# Designing an antibody against a bacterial dehydratase

The target is 3-hydroxyacyl-ACP dehydratase from Mucilaginibacter, an enzyme of fatty acid synthesis. The site consists mostly of strands, with adjoining loops and the edge of a helix.

Target sequence: MPVNNNDLFHVLRIDKLDGMIVAKLGIDRDSEILKGHFPGHPVVPGACMLQVVKDVLEDSLGTTLRLKKADHLKFMSLVDPTERETVQLEIVYRDAGQEETFVTAKVSADENICFKLQCTFVKI

Starting antibody Fv: VH: EVQLVESGGGLVQPGGSLRLSCAASGFTSSSLNFHWVRQAPGKGLEWVASIRHYFLLISYADSVKGRFTISADTSKNTAYLQMNSLRAEDTAVYYCAREKDYIIAYWGQGTLVTVSS VL: DIQMTQSPSSLSASVGDRVTITCRASQSIYMSVAWYQQKPGKAPKLLIYSANYLYSGVPSRFSGSRSGTDFTLTISSLQPEDFATYYCQQQYITPLTFGQGTKVEIK

This is the structural model for those sequences.
């Protein structure tokens, strides 16, 4: 059974500017991902952070992407999903030619950066 | 206490200009996320424009794009709506609203703009 | 643009009645709906945000729910101060479009 972060996050607001996406994400604390993966110590899995960047970017661009290369991927702090918690997702992207998109993204909670990503996606 | 006060409404002829202000007070105030919403007489609410000042993200309704400009001044905790090339269909009460953490809960009393010959 | 189709456009009800107002979004907007109450000559007042969260200070007789792209505002027992016009607003992506409104009138 695939586990992915679309069952964990929902988009509360999305704003787009050329080359930039800013989204406010709510965390579904009743998600089966949290119940089965870390009982007693609910934390947002790191794979869910990468997946939500990909999903939001795919939806915003109207295309399907595959991760080609992750130059930097850092988990700066854990996201505790207790109480209604939101995070902010910022994506900066540019066409890099040859069906490639260069991406810099971060996820933050209350102005504290939780996750940073620098990577290249390939359009399928 | 948090308060939003709109000003700058009035009577103006078609093709004219007005500048609306929305002064915010009672906020601790680093966030300048404002919305303008209008309501024509006897009609429903219509979103007009939004600004997220920190990100310089600005959006407009198609009906006002190219004619209206939203802005904010951090030193005065004030949002503005510059309205140019006004038309009769722009006649409405204009409300400002302030967003805190994606929740749009604070609204001013509205200011009436009448566009008539 | 995302259209919000609100129904009914008006309804008549008595104090104590259960009132239900619906909005349908023209596409998926997840939970990104707010509900507002407006009385004549007044600014809108936020009731519900994120489809089903009650804003601070709003009476517990108000509630919101979602089923897919259908959103519902419910007043469990209508009070005299609840006669007003109600609007849904999608807050997912600009333009942040409103429903047409529902006027709740005394029967």
């Amino acid at each position: 059974m695939p586990v992915n972060n679309n069952d964990l996050f929902h988009v509360l607001r999305i704003d787009k500017l050329d080359g930039m996406i800013v989204a406010k994400l709510g965390i579904d604390r009743d998600s089966e991902i949290l119940k089965g993966h870390f009982p007693g110590h609910p934390v947002v899995p790191g794979a869910c952070m990468l997946q939500v960047v990909k999903d939001v970017l795919e939806d915003s661009l109207g295309t399907t992407l595959r991760l080609k290369k992750a130059d930097h991927l850092k988990f700066m702090s854990l996201v505790d999903p207790t109480e209604r918690e939101t995070v902010q997702l910022e994506i900066v992207y540019r066409d890099a030619g040859q069906e490639e998109t260069f991406v810099t993204a971060k996820v933050s909670a209350d102005e504290n950066i939780c996750f940073k990503l620098q990577c290249t996606f390939v359009k399928i | 206490e948090v308060q939003l006060v709109e000003s700058g409404g009035g009577l103006v002829q078609p093709g004219g200009s007005l500048r609306l202000s929305c002064a915010a007070s009672g906020f601790t105030s680093s966030s300048l996320n404002f919305h303008w919403v209008r309501q024509a007489p006897g009609k429903g609410l219509e979103w007009v424009a939004s600004i997220r000042h920190y990100f310089l993200l600005i959006s407009y309704a198609d009906s006002v794009k190219g004619r209206f400009t939203i802005s904010a001044d951090t030193s005065k905790n004030t949002a503005y709506l510059q309205m140019n090339s006004l038309r009769a269909e722009d006649t409405a009460v204009y409300y400002c609203a302030r967003e805190k953490d994606y929740i749009i809960a604070y609204w001013g009393q509205g200011t009436l703009v009448t566009v008539s010959s | 643009d995302i259209q919000m189709t609100q129904s009914p456009s008006s309804l008549s009800a008595s104090v104590g009645d259960r009132v239900t107002i619906t909005c349908r979004a023209s596409q998926s907007i997840y939970m990104s709906v707010a509900w507002y109450q407006q009385k004549p000559g007044k600014a809108p007042k936020l009731l519900i945000y994120s489809a089903n969260y009650l804003y601070s200070g709003v009476p517990s007789r108000f509630s919101g729910s979602r089923s897919g792209t259908d959103f519902t505002l419910t007043i469990s027992s209508l009070q005299p101060e609840d006669f007003a016009t109600y609007y849904c607003q999608q807050q997912y992506i600009t333009p942040l479009t409103f429903g047409q409104g529902t006027k709740v009138e005394i029967k």

All structures and outcomes here come from a prediction model rather than measurement, so real binding may differ. Numbering is sequential along each chain. Antibody residues are marked heavy or light, and unmarked residues are the target's. Each variant is built on and compared with the current lead, initially the starting antibody.

## The acidic residues of heavy CDR-H3

Problem: What does heavy D101Y do in the third heavy loop?

Solution: It is predicted to be strongly deleterious. Heavy Asp101 forms a salt bridge with Lys24, and with tyrosine the model cannot place the antibody reliably. Lost charge, added bulk or both may be responsible.

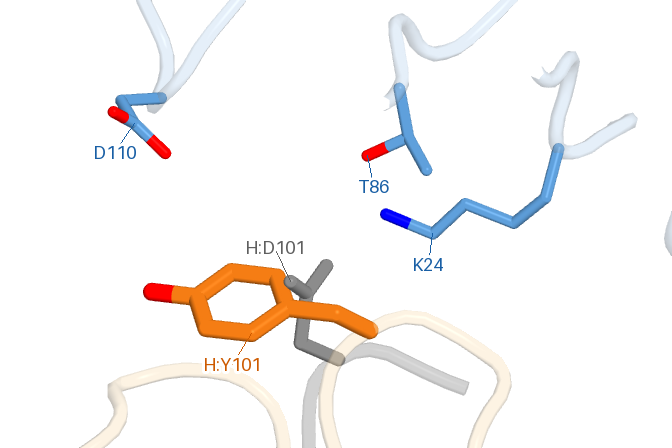
Heavy D101Y with target Lys24, Thr86 and Asp110, showing the old side chain in gray, the new in orange and target residues in blue. Throughout, dashed lines are the polar contacts of just the one model drawn; only those that persist from model to model count as bonds in the text.

Problem: How does nearby heavy E99W fare?

Solution: It is predicted to destabilize the complex greatly. Heavy Glu99 pairs with Arg13, whereas the tryptophan variant has no dependable binding geometry. A large, uncharged ring is probably a poor partner for this arginine.

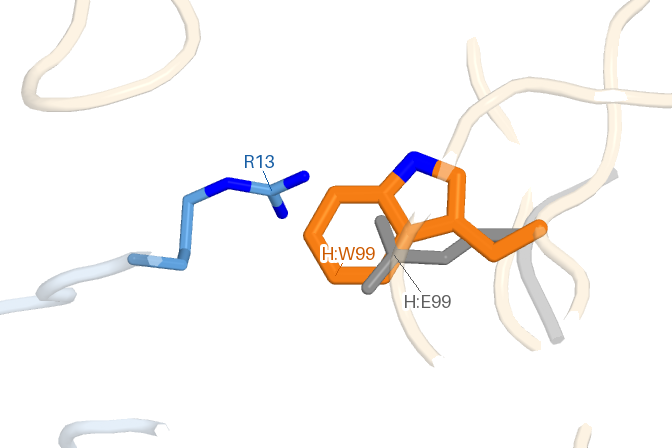
Heavy E99W, laid onto the earlier pose, with target Arg13.

## The light loops and heavy CDR-H2

Problem: What follows from heavy D101T with light Y30R+S32F+Y92E?

Solution: The set is predicted to be highly deleterious. In the lead, light Tyr30 rests on Val11, light Ser32 hydrogen bonds to the backbone of Val11 and Leu12, and light Tyr92 lies against Val11 and Ile14. All are replaced, along with the acid facing Lys24. The resulting arrangement is uncertain, and blame cannot be assigned.

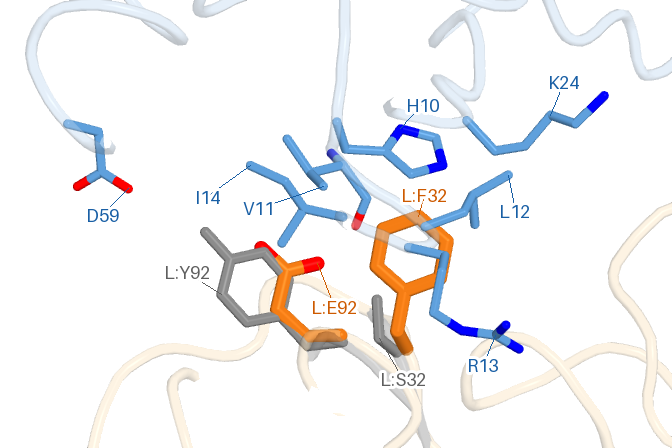
Light Y92E+S32F, laid onto the earlier pose, with target His10 to Ile14, Lys24 and Asp59.

Problem: And heavy F55K with light Y30L+Y92A+I93D?

Solution: Marked destabilization is predicted. Heavy Phe55 covers Met20, Val22, Gln88 and Glu90, while light Ile93 meets Ile14 and Lys16. Putting charges at both positions while removing two tyrosine rings plausibly costs nonpolar packing, though no trustworthy structure emerges to confirm it.

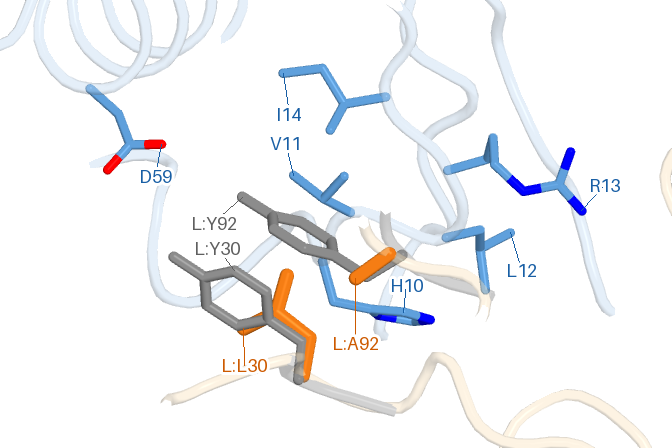
Light Y92A+Y30L, laid onto the earlier pose, with target His10 to Ile14 and Asp59.

Problem: What about heavy D101I with light I29E+Y53G+T94N?

Solution: This is predicted to be severely deleterious. Light Ile29 and light Tyr53 have no regular target partner, and light Thr94 only grazes Ile14 and Asp15. The variant's placement is unresolved. Replacing heavy Asp101 is a suspect, but the light mutations could also disturb their loops.

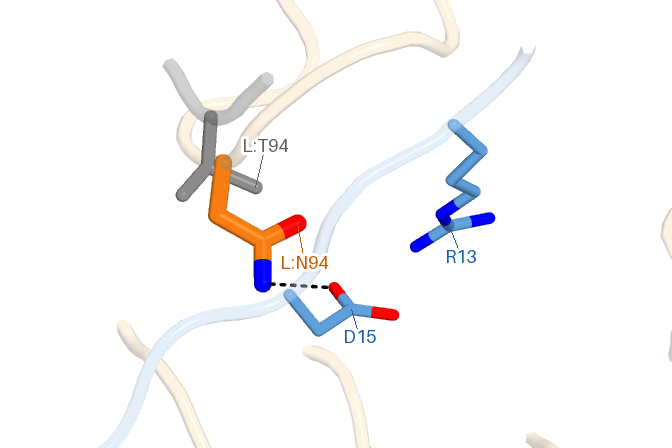
Light T94N with target Arg13 and Asp15.

Problem: What happens with heavy F55Y and light Y30Q?

Solution: The pair is predicted to be beneficial and becomes the current lead. Heavy Tyr55 keeps the packing on Met20, Val22 and Glu90 and adds hydrogen bonds to Gln88 and Glu90. Light Gln30 still rests on Val11 and now also bonds to its backbone. Both add polar contacts while retaining packing, and either could explain the gain.

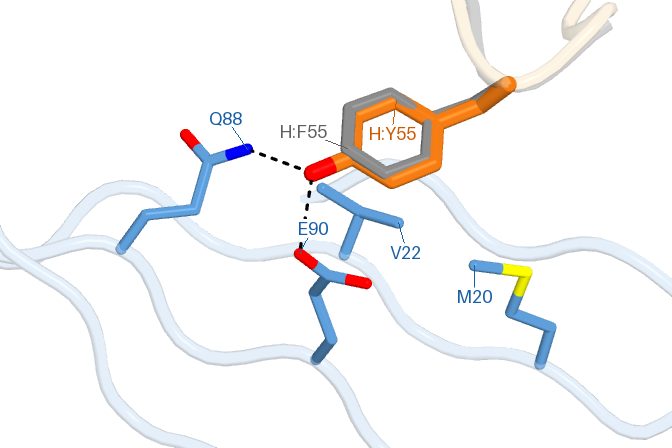
Heavy F55Y with target Met20, Val22, Gln88 and Glu90.

Problem: What is the effect of light Y92E alone?

Solution: It is predicted to destabilize the complex sharply. Light Tyr92 packs against Val11 and Ile14 and shares a backbone hydrogen bond with Ile14. Glutamate leaves no convincing pose, perhaps because a carboxylate suits neither those nonpolar neighbors nor nearby Asp59.

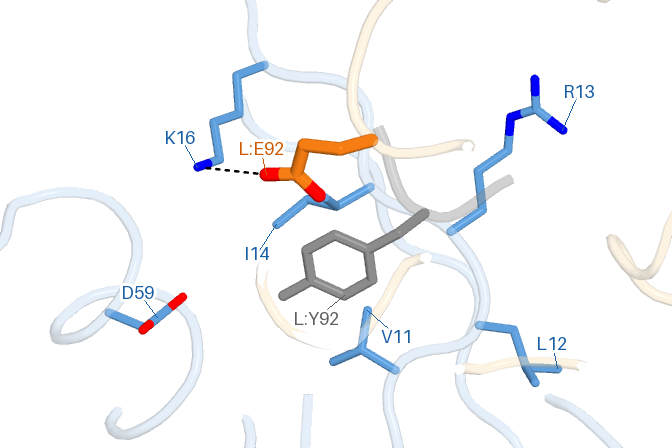
Light Y92E with target Val11 to Ile14, Lys16 and Asp59.

Problem: How does heavy Y54F with light M31I+Y53R+T94S compare?

Solution: It is predicted to stabilize the complex, and all four mutations are carried forward. Light Met31 only brushes His10, whereas light Ile31 packs against His10 and Leu12. Light Arg53 reaches Glu85 for a new salt bridge, and heavy Asp101 gains a hydrogen bond to Thr86. Heavy Phe54 remains without a steady contact and light Ser94 still skims Asp15, so light positions 31 and 53 are the likelier contributors.

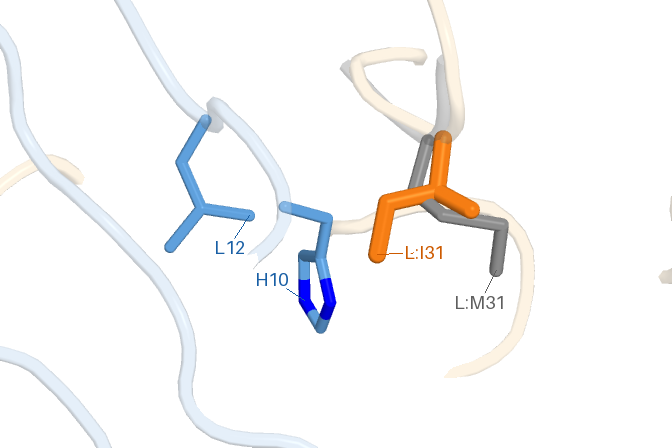
Light M31I with target His10 and Leu12.

## Heavy CDR-H3 and its neighboring loops

Problem: What comes of heavy L57V+Y102W with light Y92I+I93K?

Solution: The combination is predicted to be neutral, so the lead stays. Heavy Trp102 keeps the backbone bond to Arg13 but trades Leu12 and Thr86 for packing on Arg13, Val22, Ala23 and Gln88, still touching Lys24. Heavy position 57 shifts from Leu17 and Val22 to Asp15, Lys16 and Met20. Light Ile92 preserves the Val11 packing and the backbone bond to Ile14, suggesting that a ring is optional there, while light Lys93 makes only glancing contact. Gains and losses may cancel.

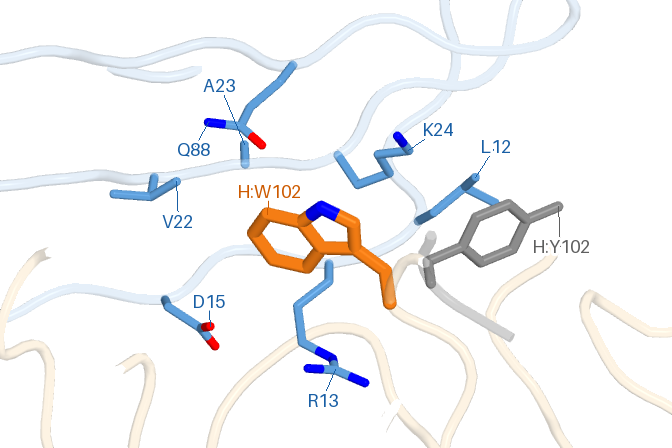
Heavy Y102W with target Leu12, Arg13, Asp15, Val22, Ala23, Lys24 and Gln88.

Problem: What if heavy D101Y is joined by light I93L?

Solution: The prediction is strongly deleterious. Light Leu93 touches Ile14 and Lys16 just as isoleucine does. Heavy Tyr101, however, gives up both Lys24 and Thr86, and heavy Tyr102 loses its backbone bond to Arg13. The damage probably comes from heavy position 101, with effects spreading along the loop.

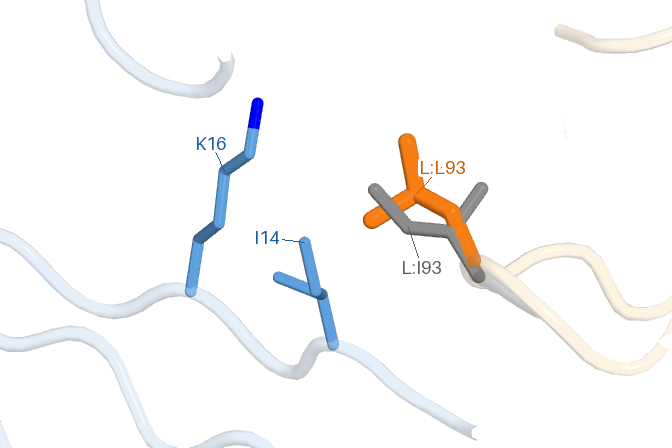
Light I93L with target Ile14 and Lys16.

Problem: Where does heavy R52E+Y102A leave the complex?

Solution: It is predicted to be neutral and is not kept. Heavy Arg52 pairs with Asp15 and bonds to Gln88 but sits near the like charge of Arg13; glutamate has no steady partner. Heavy Ala102 retains only Leu12. Heavy Asp101 loses Lys24 and Thr86, while light Tyr49 gains a hydrogen bond to Glu85.

Relief of repulsion may offset some losses, but the contacts do not really explain the tie. It also cautions against blaming the heavy position 101 results solely on a broken salt bridge.

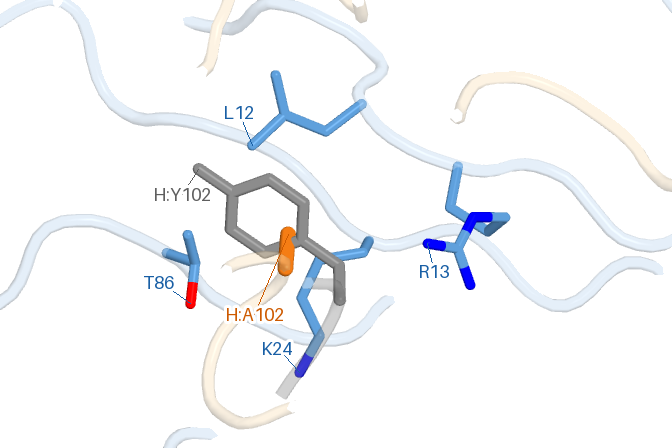
Heavy Y102A with target Leu12, Arg13, Lys24 and Thr86.

## Heavy CDR-H2 and light CDR-L3

Problem: What does heavy Y55P do?

Solution: Proline is predicted to be beneficial, and this variant becomes the current lead. The tyrosine's hydrogen bonds to Gln88 and Glu90 disappear, but packing on Met20, Val22 and Glu90 remains. Heavy Phe54 gains a backbone hydrogen bond to Gln88, and heavy Leu57 now meets Asp15. Proline restricts the backbone and may favor a loop shape that fits this surface.

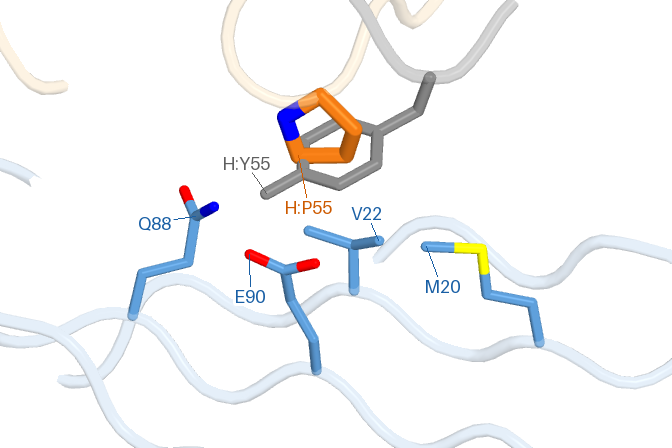
Heavy Y55P with target Met20, Val22, Gln88 and Glu90.

Problem: How do heavy H35N+L57S and light I93V+L96E fare together?

Solution: They are predicted to destabilize the complex. Heavy Ser57 and light Val93 are shorter and keep only faint contact, where their predecessors cover Asp15, Leu17 and Val22, and Ile14 and Lys16, respectively. Heavy Asn35 loses a marginal contact with Arg13. Light Glu96 hardly reaches that arginine despite its opposite charge, and light Gln91 loses its backbone bond to it. A new bond from light Tyr92 to Asp59 apparently cannot offset the thinner packing.

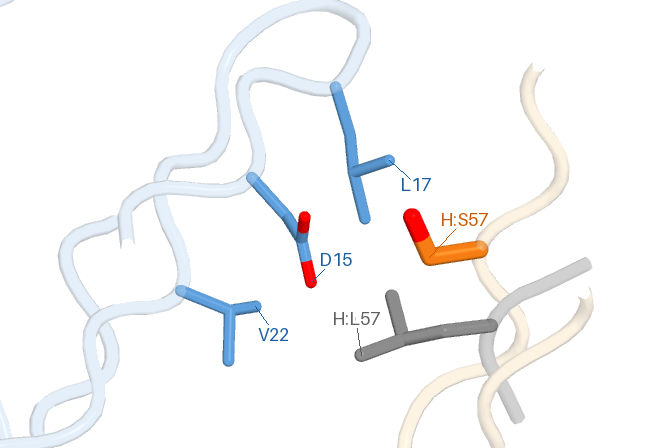
Heavy L57S with target Asp15, Leu17 and Val22.

Problem: What is the result of heavy R52G+P55I?

Solution: This pair is predicted to be deleterious. Neither new residue holds a target contact, so the Asp15 salt bridge and the packing on Met20, Val22 and Glu90 vanish, along with heavy Phe54's bond to Gln88. Adding glycine and removing proline may both loosen the loop.

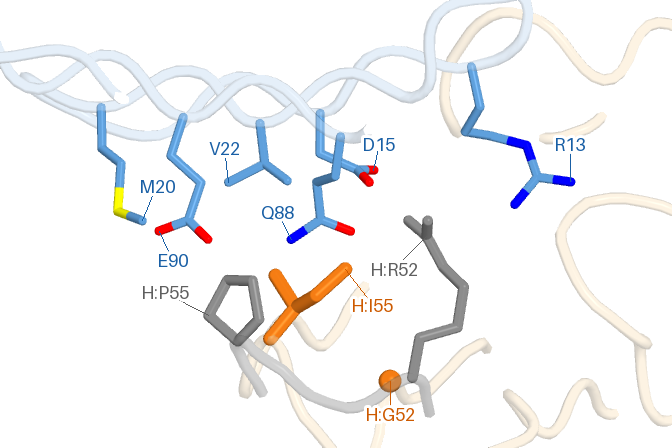
Heavy P55I+R52G with target Arg13, Asp15, Met20, Val22, Gln88 and Glu90.

Problem: What about heavy P55W+L57D with light S28T+L96A?

Solution: A large destabilization is predicted. Heavy Trp55 covers proline's patch plus Gln88, but heavy Asp57 loses Val22 and brings a negative charge beside Asp15. Light Ala96 no longer reaches Arg13, while light Thr28 grazes Met1 as serine does. Hydrogen bonds involving the backbone are lost at heavy Phe54, light Gln30 and light Gln91. Repulsion and poorer fit probably combine.

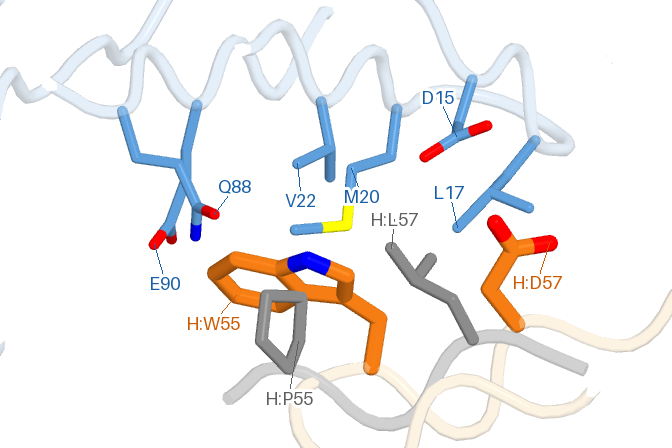
Heavy P55W+L57D with target Asp15, Leu17, Met20, Val22, Gln88 and Glu90.

Problem: How does heavy L57Y+D101Y with light I31T+L96Y compare?

Solution: It is predicted to be deleterious. Heavy Tyr57 keeps Asp15 and Leu17 but loses Val22, heavy Tyr101 merely skims Lys24 and Asp110, and light Thr31 lets go of Leu12. Light Tyr96 exchanges packing on Arg13 for a hydrogen bond to Asp15, and light Gln91 again loses its bond to Arg13. No single loss can be isolated as the cause.

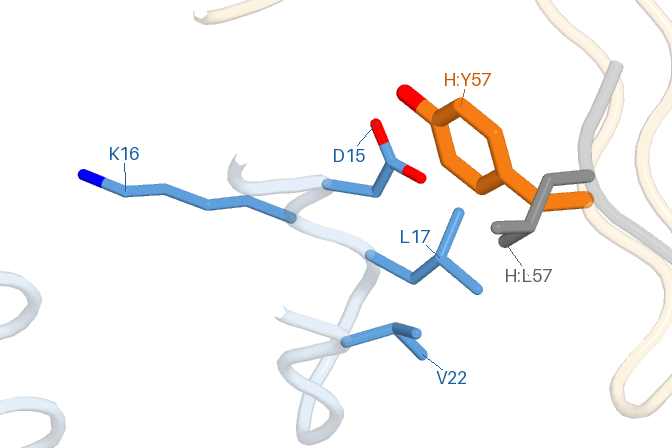
Heavy L57Y with target Asp15, Lys16, Leu17 and Val22.

## What the target wants

The best design overall carries heavy Y54F+F55P and light Y30Q+M31I+Y53R+T94S. It is predicted to be far more favorable than the start, with a confidently modelled interface.

Final antibody Fv: VH: EVQLVESGGGLVQPGGSLRLSCAASGFTSSSLNFHWVRQAPGKGLEWVASIRHFPLLISYADSVKGRFTISADTSKNTAYLQMNSLRAEDTAVYYCAREKDYIIAYWGQGTLVTVSS VL: DIQMTQSPSSLSASVGDRVTITCRASQSIQISVAWYQQKPGKAPKLLIYSANRLYSGVPSRFSGSRSGTDFTLTISSLQPEDFATYYCQQQYISPLTFGQGTKVEIK

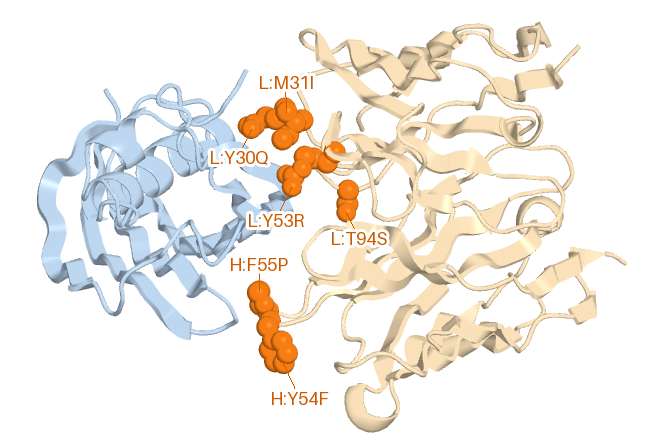
The final complex, with the target in pale blue, the antibody in pale orange and side chains that differ from the start as orange spheres.

The predictions favor keeping heavy Glu99 opposite Arg13 and heavy Asp101 beside Lys24 and Thr86. Along the strand from Val11 to Ile14, they favor a nonpolar or aromatic side chain at light position 92, with hydrogen bonds involving the backbone from light positions 30, 32, 91 and 92. Compact heavy Pro55 suits the Met20 and Val22 patch better than tyrosine.

Evidence from combined mutations also favors light Gln30, light Ile31 on Leu12, light Arg53 facing Glu85, and aliphatic packing from heavy Leu57, light Ile93 and light Leu96. Heavy positions 52 and 102 appear more tolerant.

The predictions argue against bulky aromatics in place of the two heavy acids, and against glutamate at light position 92. More tentatively, they disfavor an acid at heavy position 57 beside Asp15, and shortening the side chains that cover Leu17, Ile14 and Arg13.